The target is the U2A'/phosphoprotein 32 family A C-terminal domain-containing protein of Photinus pyralis: MRLDKNEIDDIKPGTFEDFESLLILDLSKNTLKYIDGEMFKGLTKLDKLELKYNEIEDLNPDVFNNLPQLTRVRLEGNKISANVMEVMKKRFPEINPTFF

The starting design is a 74-residue minibinder: MKVDIDIDRENKRMVIKAEKDEGMSMSELIFEVMKFIRKKAPYAIILKIKLDASGGFLYVFVRYEASDGDKINQ

Predicted structure:
């Protein structure tokens, strides 16, 4: 059975563009392998992004630039190195480190 | 898509649970649910979204306006 038919790795850039009021986006427990900051274009009020238990390996340093109100992001249970996580914490000091 | 709606009229909130059709992508499901919400509750504010790709479900948490309440009763 191919897992890609049930995965959200086919979410296209701009999918959430019309959701400007959205406060919480929960993508946990899916098979995401990457996230692109263009996925989040339009989410100007997003406060919390749940990404736990995916298959994410790396993050672009600018991945949350479209999320100016973001204070909580959960990345537990992915494949992200400690070095990448430290870069992200320095890049986005407004995000609560407890919720990284 | 199959849609189930849980409505809290006292707080003007609802949760829309949508199940995708076979062969439909999650991006297509998101688009269809947004179109559904715009038709039934055009002034609603979408507060939270949860995706369950393995089950093919989308959960949308909405605060709706009093004017939308009349259409939701249909």
């Amino acid at each position: 059975m191919r897992l890609d038919k049930n995965e959200i790795d086919d979410i296209k850039p701009g999918t959430f563009e019309d959701f400007e009021s959205l406060l919480i986006l929960d993508l946990s427990k899916n098979t995401l392998k990457y996230i692109d900051g263009e996925m989040f274009k339009g989410l100007t009020k997003l406060d919390k992004l749940e990404l736990k238990y995916n298959e994410i390996e790396d993050l672009n340093p600018d991945v949350f630039n479209n999320l100016p109100q973001l204070t909580r992001v959960r990345l537990e249970g992915n494949k992200i190195s400690a070095n990448v996580m430290e870069v992200m914490k320095k890049r986005f000091p407004e995000i609560n480190p407890t919720f990284f | 898509m199959k849609v189930d709606i849980d409505i809290d009229r006292e707080n003007k909130r609802m949760v829309i649970k949508a199940e995708k059709d076979e062969g439909m992508s999650m991006s297509e499901l998101i688009f269809e649910v947004m179109k559904f919400i715009r038709k039934k509750a055009p002034y609603a504010i979408i507060l939270k979204i949860k995706l369950d790709a393995s089950g093919g479900f989308l959960y949308v948490f909405v605060r709706y306006e009093a004017s939308d309440g009349d259409k939701i009763n249909q």

The site lies near the target's N-terminus, on the strand I24–D26 and neighbouring loops. The binder's third strand pairs with it backbone to backbone through L47, I49 and L51. Alongside, binder I30 and M34 on the first helix, with I46 and I49, cover a greasy patch around target F16 and F19. All structures here are computed, and every verdict on binding is a prediction from a modelled interface, not a measurement.

We begin with F31H/A53P, which ranks about level with the start. Binder F31 has no lasting contact, whereas histidine leans on target K12 and hydrogen-bonds to T15. Proline gives up the alanine's contacts with target I8 and N30. Gain and loss may cancel, though the pose also differs. We keep the starting design.

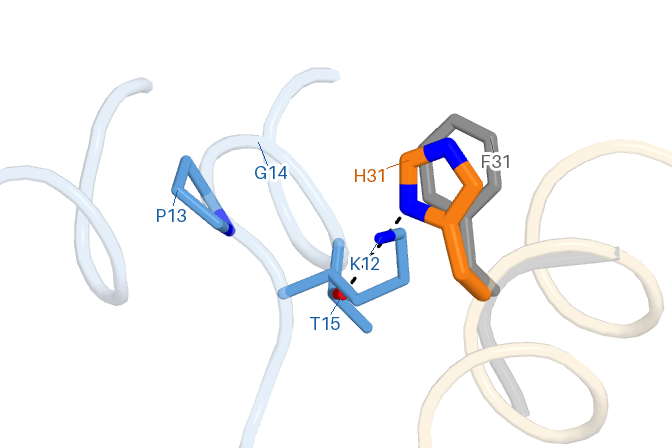
F31H near target K12, G14 and T15, with the old binder laid onto the new pose; the old side chain is gray, the new one orange and the target's residues blue. Here and below, any dashes link polar atoms that lie close in one sampled model; the discussion ignores those that don't recur across predictions.

S27T/K50I underperforms badly in silico. Binder S27 hydrogen-bonds to the backbone of target D10 and K12, and K50 lies against target D26. The mutant has no reliable pose, so I can only guess that a branched threonine crowds the loop, or that the aspartate prefers a lysine beside it.

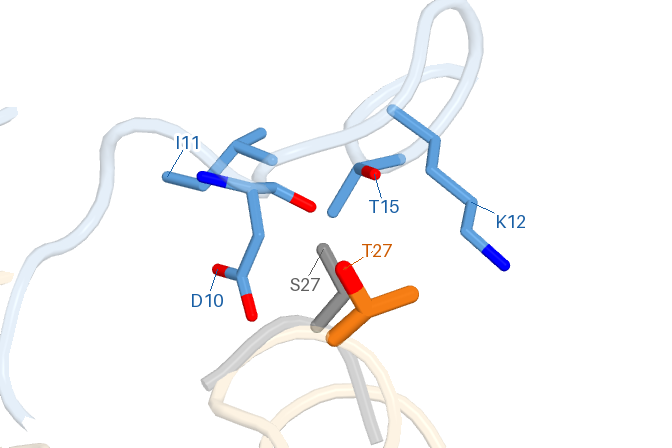
S27T laid onto the earlier design's pose, beside target D10, I11, K12 and T15.

By the model, S27I/K48N is also much less likely to bind, and it cannot be placed with confidence. Isoleucine has no hydroxyl to offer the target's D10–K12 backbone, while asparagine shortens the side chain covering target I24. Branched residues at binder position 27 look suspect, but neither has been tried alone.

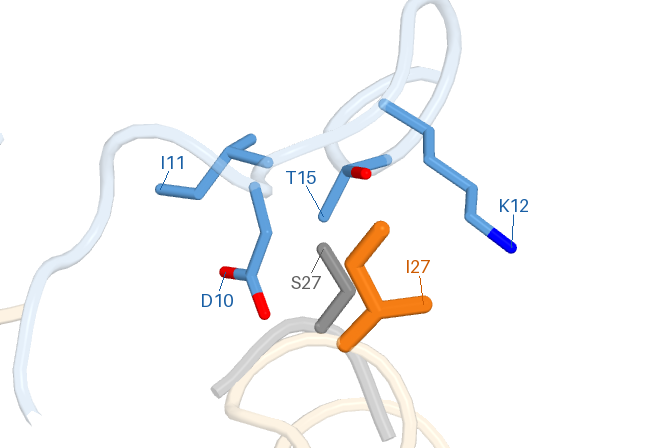
S27I laid onto the earlier design's pose, beside target D10, I11, K12 and T15.

L51H/S54K ranks far lower, again without a dependable pose. Binder L51 nestles against target I8 and L27 while its backbone bonds to D26 and N30; binder S54 only grazes N30. A polar ring in that hydrophobic spot seems the likelier problem.

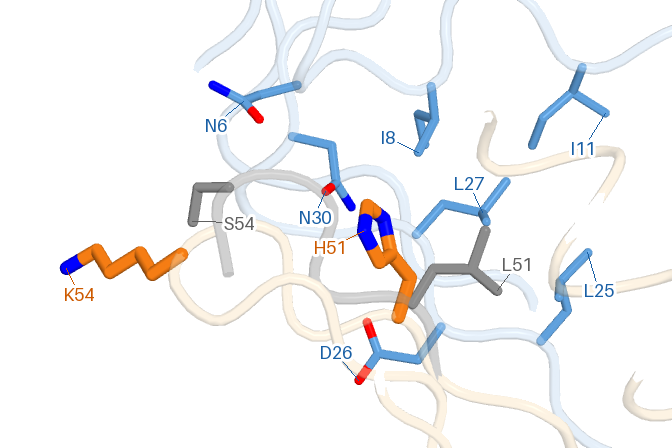
L51H and S54K laid onto the earlier design's pose, with target I8, D26, L27 and N30.

I30V/E65D is superior by the score and becomes the best design so far. On the binder's helix, valine retains the isoleucine's contacts with target T15 and F19 but lets go of F16. Binder position 65, in a loop, makes no steady contact either way. A smaller hydrophobe might let the helix settle more comfortably, but the contacts do not explain the gain.

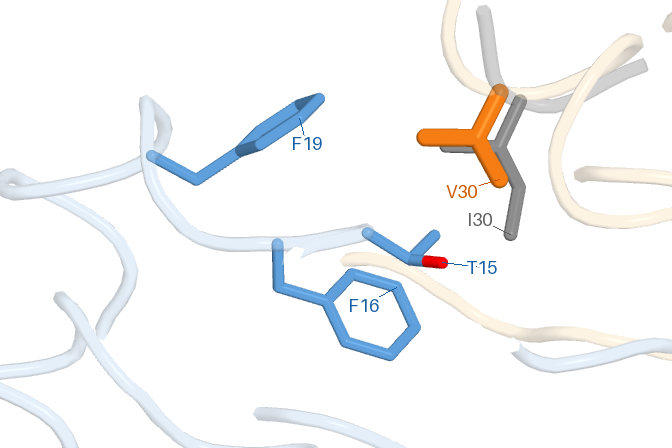
I30V beside target T15, F16 and F19.

R38H/L51A falls far below that design in the ranking and yields no trustworthy pose. Binder R38 merely brushes target D18, whereas L51 now sits against target I11 and L27. Alanine would leave a hollow there, so this position probably needs bulk as well as hydrophobicity.

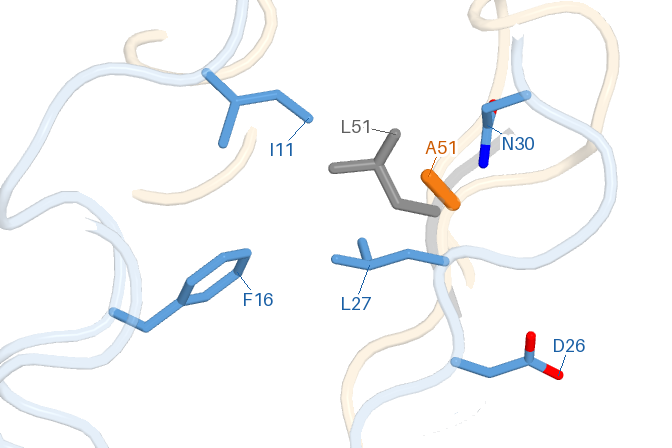
L51A laid onto the earlier design's pose, with target I11, F16, D26, L27 and N30.

With M26G/V30E, predicted binding is much poorer and the pose uncertain. Glycine removes the side chain resting on target D10 and may loosen the binder's helix. Glutamate puts a charge where valine meets target T15 and F19, which ought to be costly. Either could be responsible.

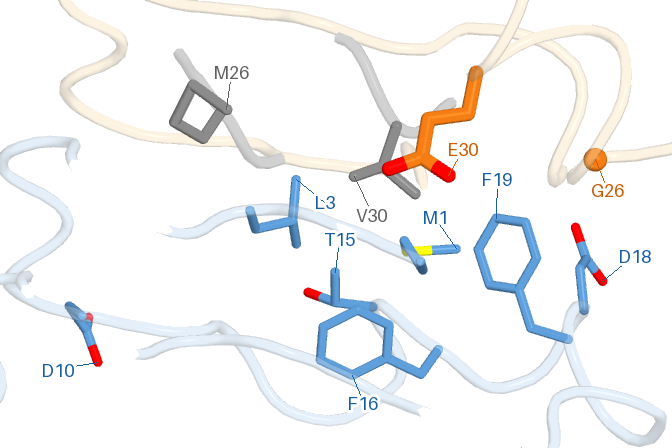
V30E and M26G, with target D10, T15, F16 and F19.

M26P/A53P is markedly inferior by the score. Proline at binder position 26 loses touch with target D10. At 53 it trades a backbone hydrogen bond to target N30 for a contact with K29. Proline lacks an amide hydrogen and restricts the backbone, which may suit this strand poorly, although the loss of methionine could matter as much.

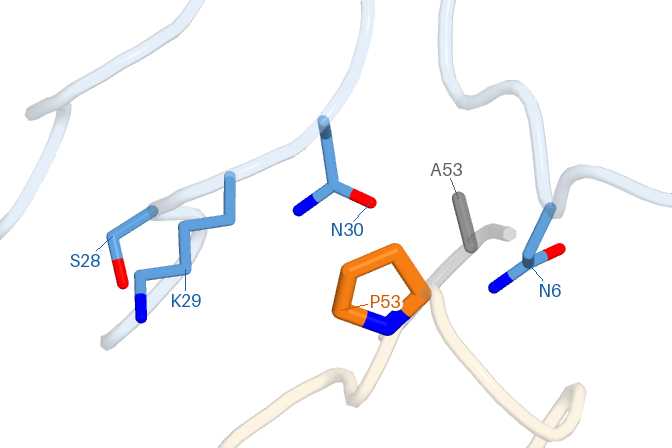
A53P near target N6, S28, K29 and N30.

K20V/L51I outperforms the best design so far in silico and replaces it, carrying I30V/E65D along. Binder position 20 stays clear of the target. I51 keeps the backbone bonds to target D26 and N30 and the contact with L27, but now reaches F16 instead of I11. The binder's helix adjusts too: M26 picks up target N6 and I8, S27 exchanges hydrogen bonds to K12 and T15 for a contact with D10, and V30 leaves T15. Isoleucine favors strands and may fill this space better, though K20V could contribute through the binder's own fold.

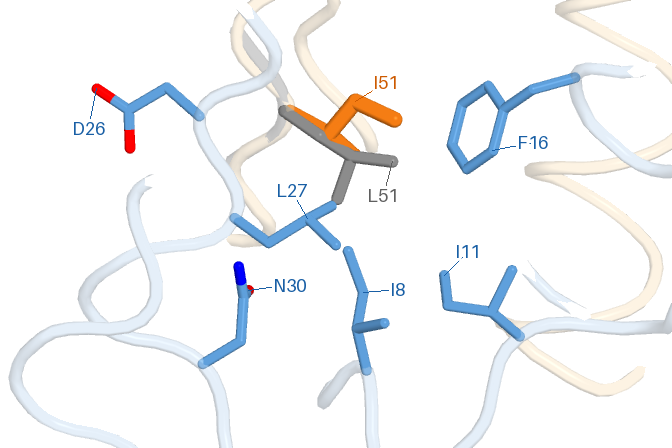
L51I among target I8, I11, F16, D26, L27 and N30.

On this new background, F31H/A53P ranks much lower. Binder F31 now lies across target K12, G14 and T15, and histidine keeps K12 and T15. Proline loses the alanine's contact with target I8. The binder also shifts, pulling M26 off target N6–I8 and bringing M34 and I46 onto target M1. A pair tolerated in one design need not be tolerated in its descendant.

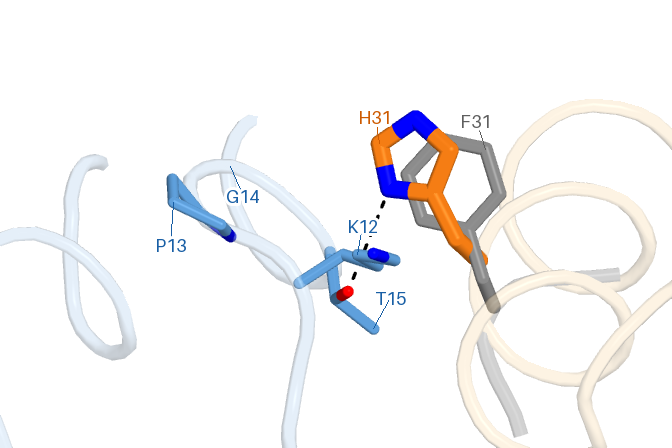
F31H beside target K12, P13, G14 and T15.

S27A/K48E leaves the score essentially unchanged, so the best design so far stands. Alanine touches target D10 just as serine does, suggesting that the hydroxyl is now dispensable. Glutamate lies against target I24 as lysine does; the aliphatic stem seems to matter more there than the charge.

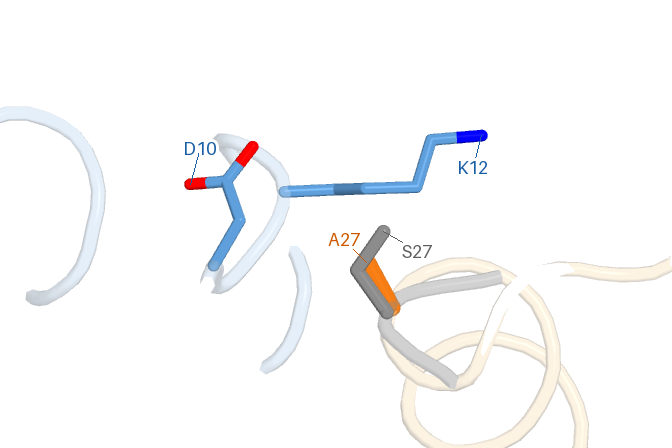
S27A next to target D10 and K12.

F31H/K48E comes out about even as well, and is not kept. Histidine stays against target K12 and hydrogen-bonds to T15, while glutamate again covers target I24. Since F31H is tolerated here, A53P becomes the main suspect for the drop with F31H/A53P.

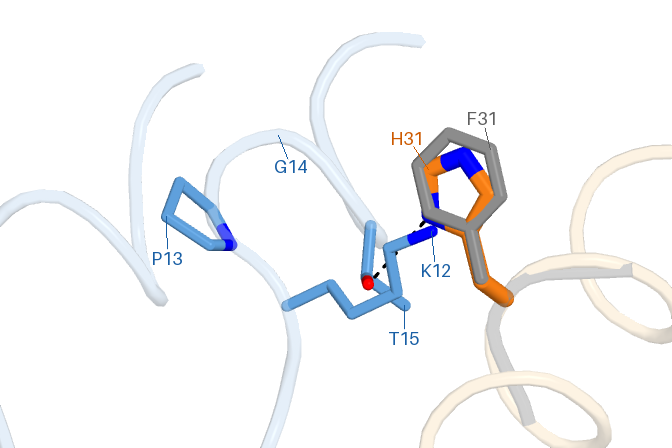
F31H with target K12, P13, G14 and T15.

The model rates R38V/K48R far less likely to bind. Binder R38 now hydrogen-bonds to the backbone of target D18; valine touches D18 and F19 but cannot supply that bond. R48 leaves target I24 for a salt bridge with D4, uncomfortably close to the like charge of target R2. Binder L47 and I49 now pair with R2, so the strand has found a different partner, apparently a poorer one.

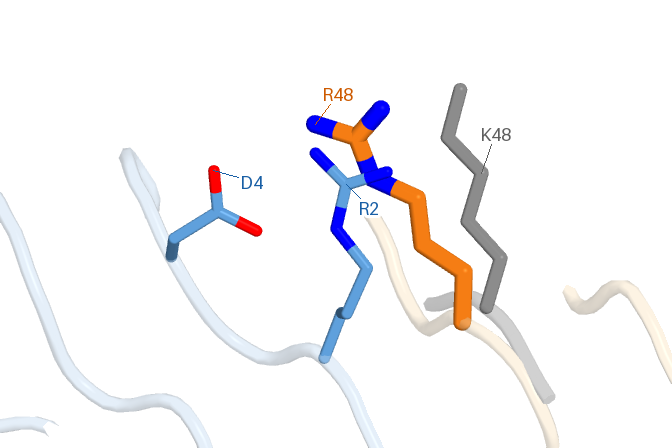
K48R near target R2 and D4, with the old binder laid onto the new pose.

L47V/L58V underperforms by a wide margin in silico. Binder L47 rests on target L23 and makes backbone bonds to L23 and I24, whereas V47 pairs with target R2 in a shifted pose. Binder position 58 loses only a glancing contact with target I8. The shorter side chains may weaken the strand's seating or the binder's core, and a new salt bridge from binder K35 to target D18 does not make up the difference.

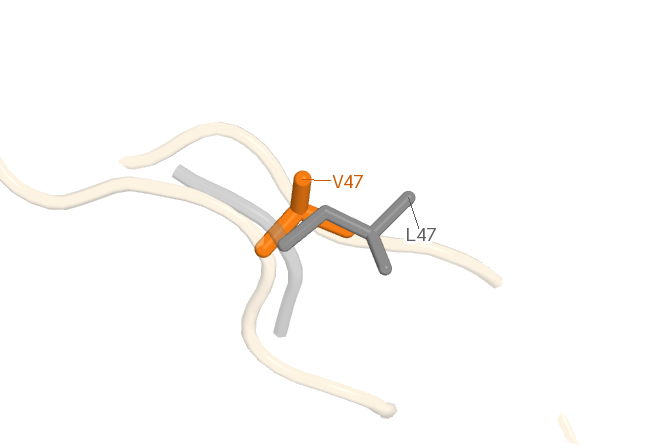
L47V with the old binder laid onto the new pose, where no target residue is close enough to be drawn.

K48E/A53P is far inferior by the score. Proline again abandons target I8, and the binder shifts, with M26 losing target N6–I8. E48 moves from target I24 to a salt bridge with R2, near the like-charged D4. K48E is tolerated in two other pairings, so proline is the probable cause, at least on this background.

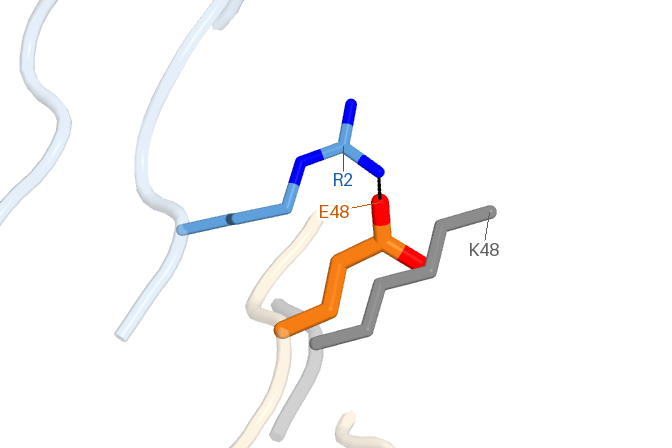
K48E near target R2, with the old binder laid onto the new pose.

R38N/G56A ranks much lower, with no convincing pose. Asparagine may be too short to reproduce the arginine's bond to the backbone of target D18. Binder G56 only skims target N6, but its loop may need glycine's flexibility. I cannot separate the two effects.

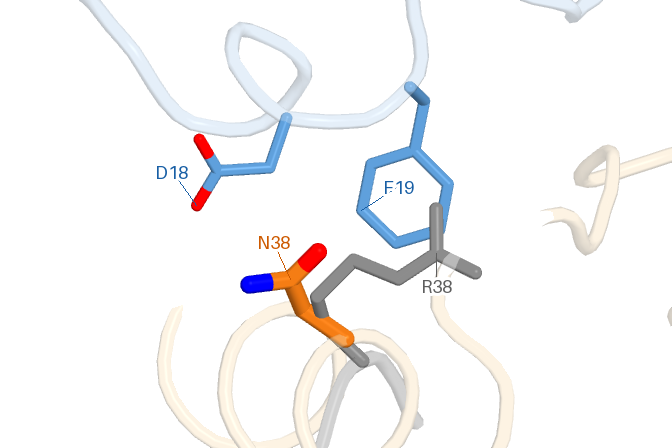
R38N laid onto the earlier design's pose, near target D18 and F19.

The best design overall is K20V/I30V/L51I/E65D, which ranks far above the start and has a confidently predicted interface: MKVDIDIDRENKRMVIKAEVDEGMSMSELVFEVMKFIRKKAPYAIILKIKIDASGGFLYVFVRYDASDGDKINQ

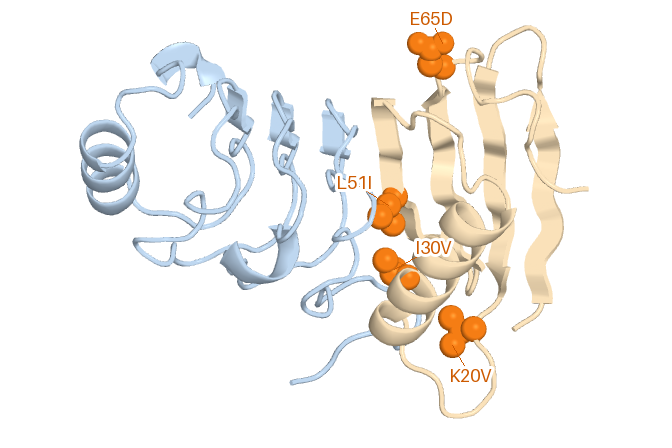
The whole final complex, with the target pale blue, the binder pale orange and the side chains that differ from the start as orange spheres.

The predictions favor a binder that pairs a strand with target L22–D26 and covers the adjoining hydrophobic surface. Binder I46, L47, I49 and I51 carry that pairing, and their sizeable aliphatic side chains meet target F16, F19, L22, L23, L25 and L27. Position 51 fares best with isoleucine and poorly in mutants carrying histidine or alanine. Position 48 accepts lysine or glutamate over target I24, and alanine suits position 53, beside target I8.

On the binder's helix, the favored arrangement has methionine at 26 against target N6–I8, serine or alanine at 27, a compact hydrophobe at 30 and phenylalanine or histidine at 31. Binder M34 and I37 cover target F19, and R38 reaches the backbone of D18. Since the mutations all come in pairs, the cautions are inferences: avoid branched residues at 27, charge at 30, proline at 53 in this pose, and shortening M26, R38 or L47. Be wary, too, of new salt bridges that come with a shift toward the target's M1 and R2, as all such poses here rank far lower.